The starting design was an 87-residue minibinder that laid several strands and loops against ParE, the toxin of the bacterial parDE type II toxin-antitoxin system.

Target sequence: MATIKLLKRAELELIDACDWYEKQQKGLSGYFRRMIKSSLTLIGSNPELYSKKYNTDLHFTPMSKFPYVIVYWYDSHLDTVFVTSIFHTKRNPEGFESSGGNK

Starting binder sequence: MELKVEKAKDKKGKTASKLELDGETAYVSFDADKVKVEELENGRYKVELFKRVPSLPPDEYEVLTITAEKKDGKLVRDVESLEVRKQ

Predicted structure:
Amino acid sequence: MATIKLLKRAELELIDACDWYEKQQKGLSGYFRRMIKSSLTLIGSNPELYSKKYNTDLHFTPMSKFPYVIVYWYDSHLDTVFVTSIFHTKRNPEGFESSGGNK
Amino acid sequence: MELKVEKAKDKKGKTASKLELDGETAYVSFDADKVKVEELENGRYKVELFKRVPSLPPDEYEVLTITAEKKDGKLVRDVESLEVRKQ
Repeated sequence: MATIKLLKRAELELIDACDWYEKQQKGLSGYFRRMIKSSLTLIGSNPELYSKKYNTDLHFTPMSKFPYVIVYWYDSHLDTVFVTSIFHTKRNPEGFESSGGNK
Repeated sequence: MELKVEKAKDKKGKTASKLELDGETAYVSFDADKVKVEELENGRYKVELFKRVPSLPPDEYEVLTITAEKKDGKLVRDVESLEVRKQ
């Protein structure tokens, strides 16, 4: 089991997403956080399970029930997954992937 | 004494960056083509590791930013960010 660390950007993005979901429906942020935790646990048990995008060092992990992607880097010398971003697919069309089909 | 950073291969033959300070070494699993080292206060260092990725435009790099210091006789590093930057 690799260590999971959220970098500052990902921490702020997670807080913002949780605040937004709670405003939409009471209790929804709790569900979102549980799904994030589930995804991170799976990543930690097999950090190289998800493919890298654009031949970079970054792994992209789409969530099944939320329009969010978990982006991480794995350092084998530290045995640590560094979560670099948790971003909303509609608000961050960054160009690392095809722009079609995330709706 | 200053922090040295160089390309290295780990025991499994994978490329990495080796940090060395005062006889202590540490590795990060990030191969770098260009390195910037800035000394901060109290023997701490900011290290930016720039990696050319062929699939990116020629003016873009993956940049791993870490801080490094000797703590309790060991060379310790913290990862601050990994992002793509234009240069």

All structures and binding effects described here were computed, not measured, and the predictions could be mistaken.

In the middle of the interface, binder Phe30, Leu64, Val79 and Leu82 gathered around target Trp73. On one side, binder Ser29 hydrogen-bonded to target Asp75, Ser76 and His77, while binder Asp10 and Tyr27 lay against that histidine. On the other, binder Lys51, Val53 and Glu62 met the target loop bearing Thr56 and Asp57.

The first round made the substitution S81V, and predicted affinity decreased relative to the starting design. Binder Ser81, on strand 7, only grazed target Leu7, and valine did the same. The greasier side chain found no new packing, but the contacts did not explain why it fared worse.

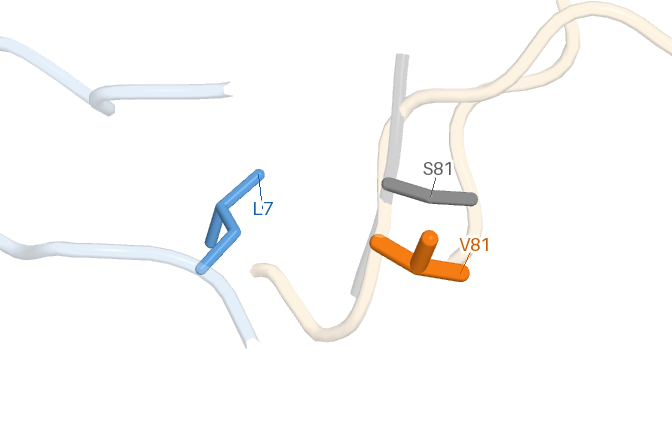
S81V near target Leu7, with the old side chain in gray, the new one in orange and the target in blue. Only one of the repeated predictions is pictured each time, with dashes for its possible hydrogen bonds; the text follows the consensus of the predictions, so the two can differ.

Per the model, R77Y in the second round probably enhanced recognition of the target. Binder Arg77, on strand 7, had rested against target Leu78. Tyrosine kept that contact and added a hydrogen bond to target Asp75, while the backbone of binder Ser29 gained one to target His77. A ring tipped with a hydroxyl plausibly suited a spot where a leucine and an acid lay together. This design became the running best.

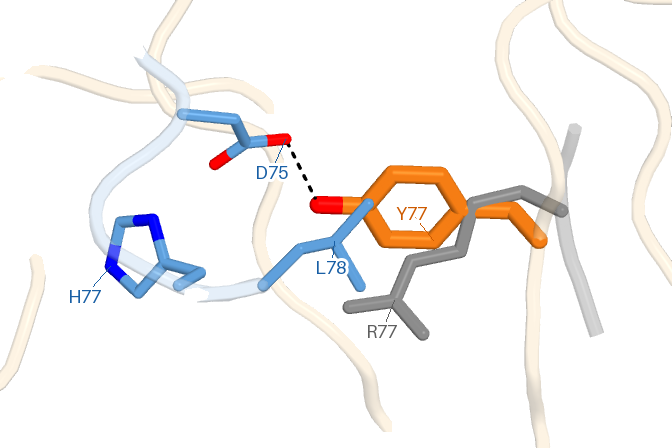
R77Y with target Asp75, His77 and Leu78.

For K14R, in the third round, computed binding moved in neither direction. Binder Lys14, on strand 2, had no lasting contact with the target, whereas arginine reached target Ser76 with a hydrogen bond. Such a bond from a long, flexible side chain may gain little over one to water, and the substitution was not kept.

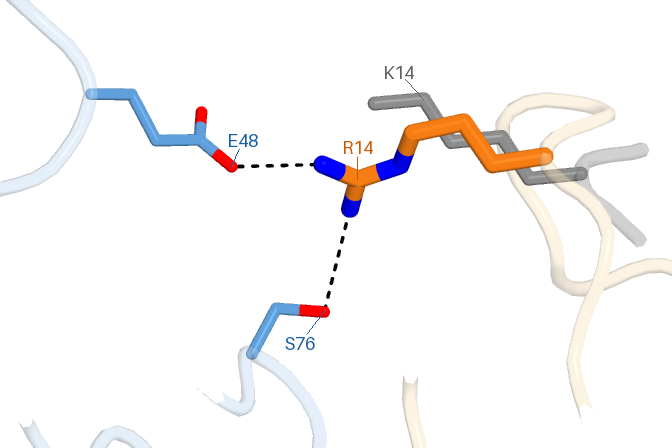
K14R with target Glu48 and Ser76.

Introducing V53L in the fourth round gave no real shift in predicted binding. Valine and leucine both leaned on target Thr56 from a binder loop, so the extra carbon found no new partner. Binder Lys51 and Ser55 lost their packing against target Asp57 and Tyr54, respectively, at no evident cost. Valine stayed.

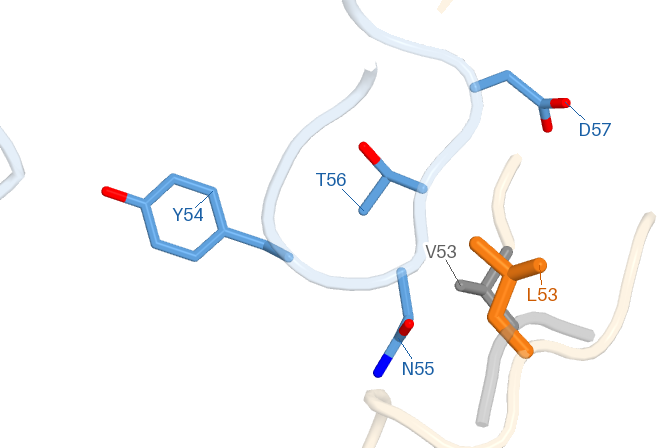
V53L beside target Tyr54, Asn55, Thr56 and Asp57.

S29V, in the fifth round, was predicted to be strongly detrimental to binding relative to the running best. From its loop, binder Ser29 had used both side chain and backbone to hydrogen-bond with the target stretch from Asp75 to His77. Valine merely rested against target His77, and binder Tyr27 lost its packing there. A branched side chain with no hydroxyl apparently could not serve this close polar site.

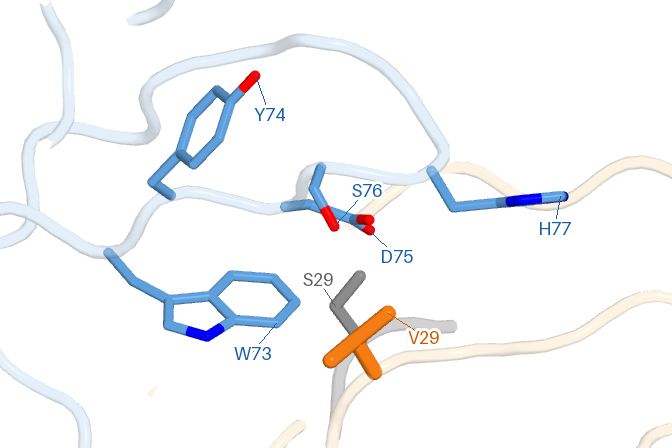
S29V beside the target stretch from Trp73 to His77.

Following E62Y in the sixth round, modelled affinity fell below that of the running best. Binder Glu62, on strand 6, had packed against target Asp57 and bonded to its backbone, despite their like charges. Tyrosine lay against target Thr56 and Leu58 instead, binder Phe30 lost contact with target Asp57, and hydrogen bonds around binder Ser29 rearranged. Any relief from repulsion seems to have been outweighed by the lost hold on Asp57.

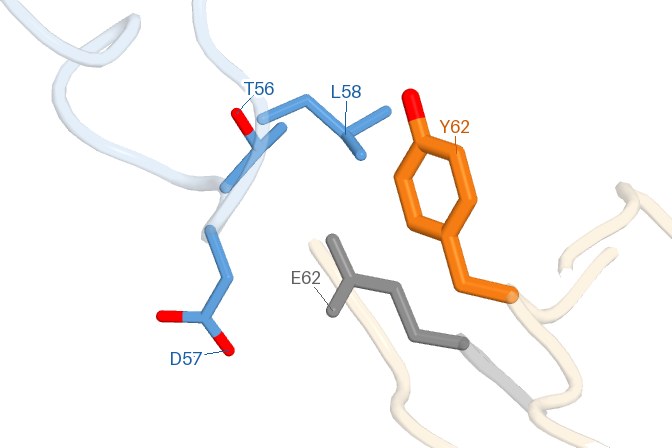
E62Y with target Thr56, Asp57 and Leu58.

The seventh round tried E80L, which by the model's account probably left recognition intact. Glutamate and leucine alike only brushed target Leu7 from strand 7, consistent with a position on the margin of the interface. Binder Glu62 picked up packing against target Thr56, but the substitution was not carried forward.

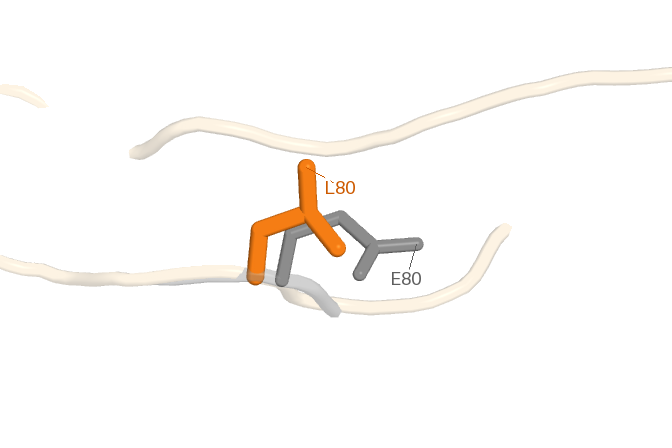
E80L on the binder, with no target residue near enough to be drawn.

With L64R in the eighth round, the direction of predicted binding was downward. Binder Leu64, on strand 6, had sat against target Trp73, and arginine still did. Elsewhere, binder Ser29 lost its backbone bond to target His77, binder Glu62 lost packing against target Asp57, and binder Leu82 replaced Val79 against target Leu7. A long, charged side chain probably unsettled the hydrophobic cluster.

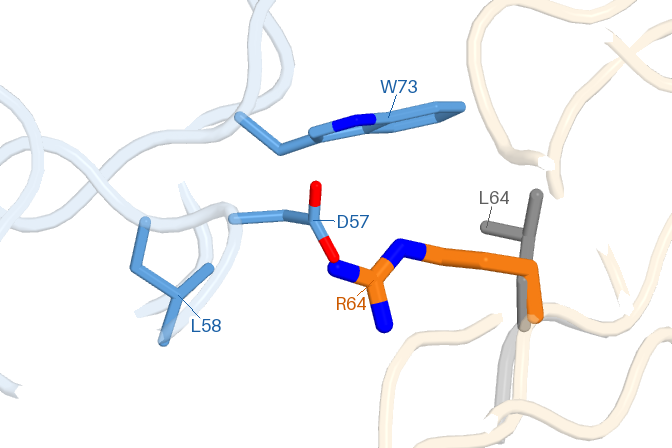
L64R with target Asp57, Leu58 and Trp73.

Putting in S29N in the ninth round brought a decline in computed binding. Asparagine kept the packing against target Asp75 but made none of the serine's hydrogen bonds. The penalty was milder than with valine, yet polarity alone was evidently not enough, and the site appeared to depend on serine's small size and the placement of its hydroxyl.

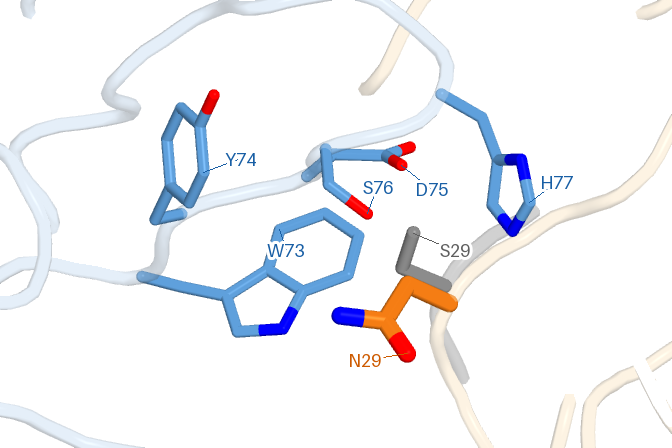
S29N with target Trp73, Tyr74, Asp75, Ser76 and His77.

Y27N, in the tenth round, was expected to harm binding relative to the running best. Asparagine on strand 3 still lay against target His77, as tyrosine had, but binder Asp10 stopped packing against that histidine. The broad aromatic ring may have helped hold the histidine where other binder residues could reach it.

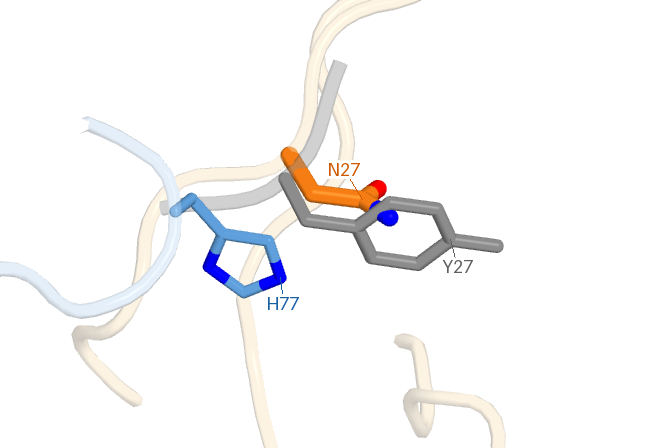
Y27N beside target His77.

Predicted affinity was maintained after L82I in the eleventh round. Isoleucine on strand 7 preserved the leucine's contacts with target Leu58 and Trp73 and added target Thr84, while binder Ser55 came away from target Tyr54. The patch seemed to accept either aliphatic shape, and leucine was retained.

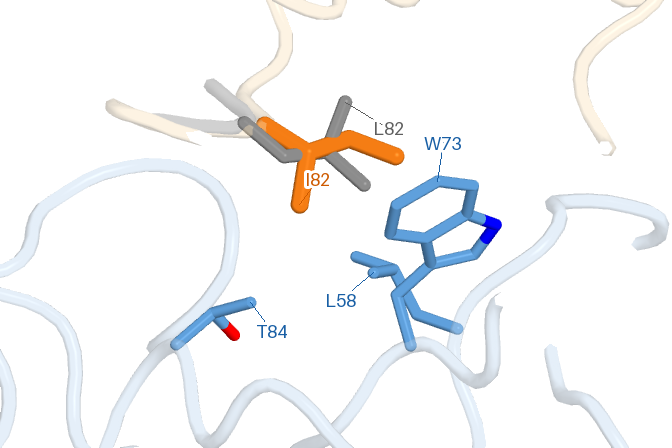
L82I with target Leu58, Trp73 and Thr84.

According to the model, K51R in the twelfth round probably impaired recognition. Binder Lys51, on strand 5, had both packed against target Asp57 and formed a salt bridge with it. Arginine kept the bridge and bonded to the backbone of target Asn55, but neither it nor binder Glu62 packed against Asp57, and binder Ser29 lost a bond to the backbone of target His77. The bulkier charged group may have fitted less well among these neighbours.

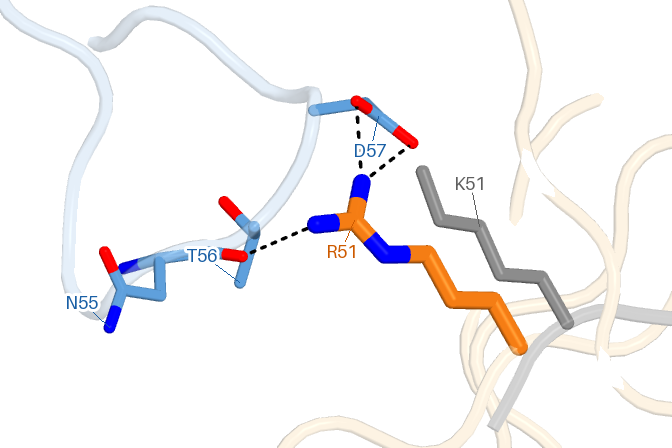
K51R with target Asn55, Thr56 and Asp57.

The thirteenth round made E62N, and computed binding moved upward. Asparagine removed the negative charge beside target Asp57 and hydrogen-bonded to both that residue and target Asn55. Binder Ser55 gained a backbone bond to target Asn102, although it left target Tyr54 and binder Val53 left target Thr56. Since tyrosine had also removed the charge, the benefit likely came from doing so while keeping polar contact with the loop. E62N joined R77Y in the running best.

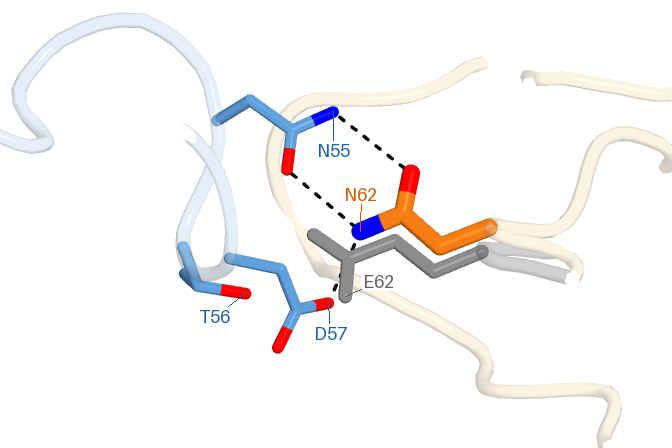
E62N with target Asn55, Thr56 and Asp57.

Introducing S55N in the fourteenth round yielded an improvement in predicted binding. This binder loop position made a backbone hydrogen bond to target Asn102 both before and after, and the only gain was binder Pro54 settling against target Thr56. Asparagine may have favored a better loop shape, though its own contacts did not explain the result. The substitution was carried forward.

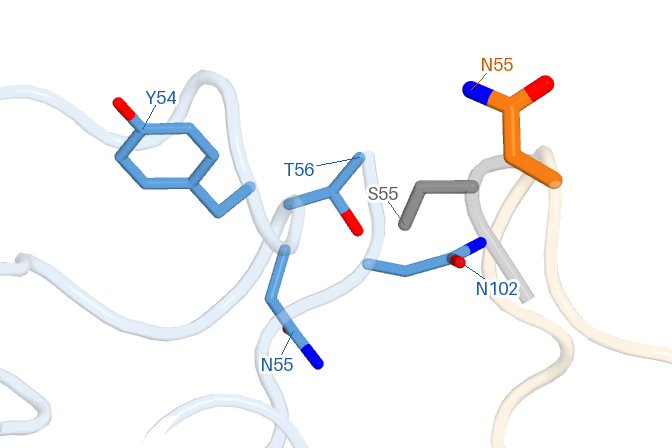
S55N on the binder, with target Tyr54, Asn55, Thr56 and Asn102.

L56K, in the fifteenth round, was modelled as detrimental relative to the new running best. Binder Leu56, in the same loop, had only skimmed target Asn102, and lysine made no stable contact. Hydrogen bonds from binder Asn55 to target Asn102 and from binder Asn62 to target Asp57 disappeared, while contacts shifted at binder Ser29 and Leu82. The leucine may have mattered mainly by positioning its neighbours.

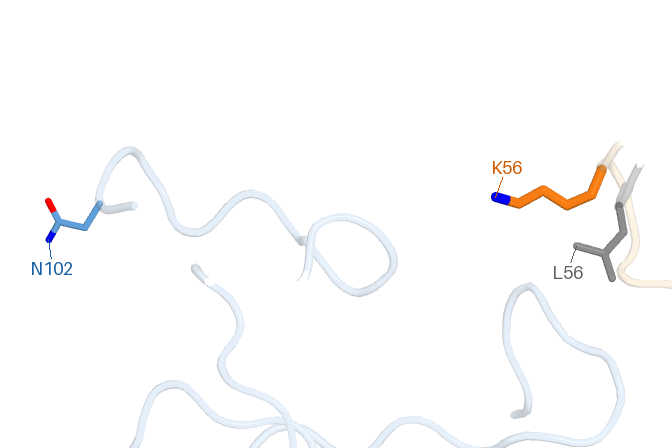
L56K near target Asn102.

After L64K in the sixteenth round, predicted affinity decreased sharply. Leucine had packed against target Trp73, but the lysine design could not be placed reliably on the target, leaving no new contacts to interpret. Taken with the arginine result, this suggested that the position needed an uncharged, hydrophobic side chain.

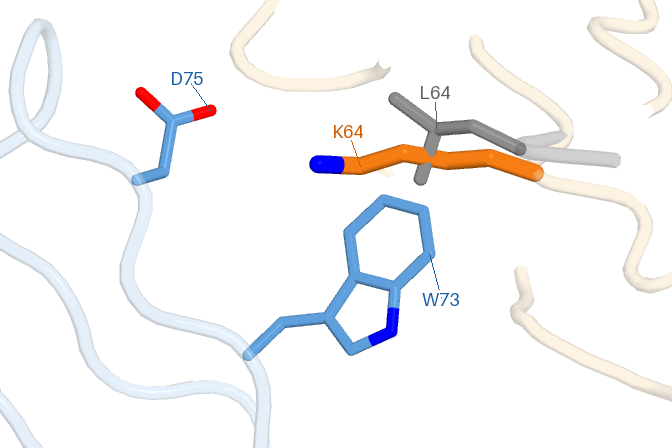
L64K with target Trp73 and Asp75.

The seventeenth round repeated K51R, which per the model probably left recognition intact. Arginine again kept the salt bridge to target Asp57 and gave up the lysine's packing, but now binder Asn62 gained packing against that aspartate. This may explain why a previously harmful substitution was tolerated once E62N and S55N were present. Lysine stayed in the running best.

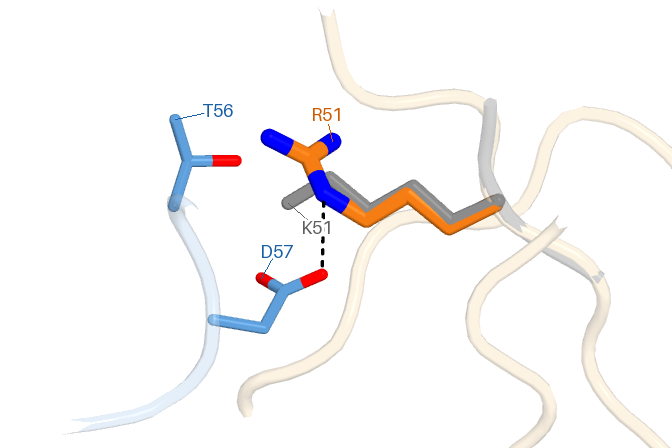
K51R with target Thr56 and Asp57.

For Y27T in the eighteenth round, the computed direction was steeply downward. Threonine scarcely reached target His77, against which the tyrosine had packed. Binder Asp10 lost both its hydrogen bond and its packing with that histidine, and binder Val28 came away from target Trp73. As with asparagine, a short side chain seemed unable to support the contacts around the histidine.

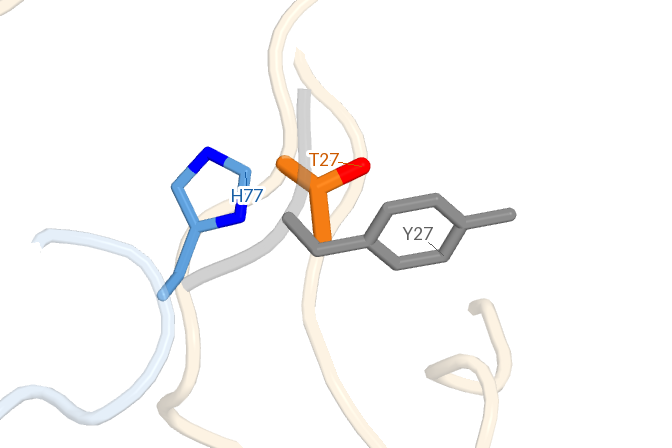
Y27T beside target His77.

The best design overall carried R77Y, E62N and S55N. It was predicted to bind far better than the starting design, and its interface was modelled with confidence.

Final binder sequence: MELKVEKAKDKKGKTASKLELDGETAYVSFDADKVKVEELENGRYKVELFKRVPNLPPDEYNVLTITAEKKDGKLVYDVESLEVRKQ

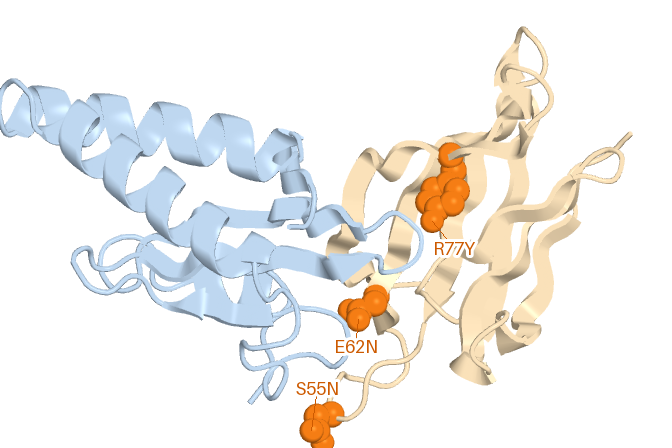
The final complex, with the target in pale blue, the binder in pale orange and the side chains changed from the start as orange spheres.

For this target, the predictions favored a hydrophobic centre with closely fitted polar contacts on either side. Binder Val28, Phe30, Leu64, Val79 and Leu82 covered target Trp73, with isoleucine an acceptable alternative at binder position 82. The target stretch from Asp75 to Leu78 was best served by a small hydroxyl at binder position 29, an aromatic ring at 27 alongside Asp10, and a tyrosine at 77 able to pack and hydrogen-bond at once. The target loop around Asp57 favored lysine at binder position 51 and a neutral amide at 62, with Asn55 and Leu56 preferred in the nearby binder loop.

The predictions argued against a positive charge at binder position 64, a larger replacement for serine at 29, a short side chain at 27, and either an acid or a bulky ring at 62. They also gave no reason to add hydrophobic side chains at the marginal binder positions 80 and 81, where these found nothing more to pack against.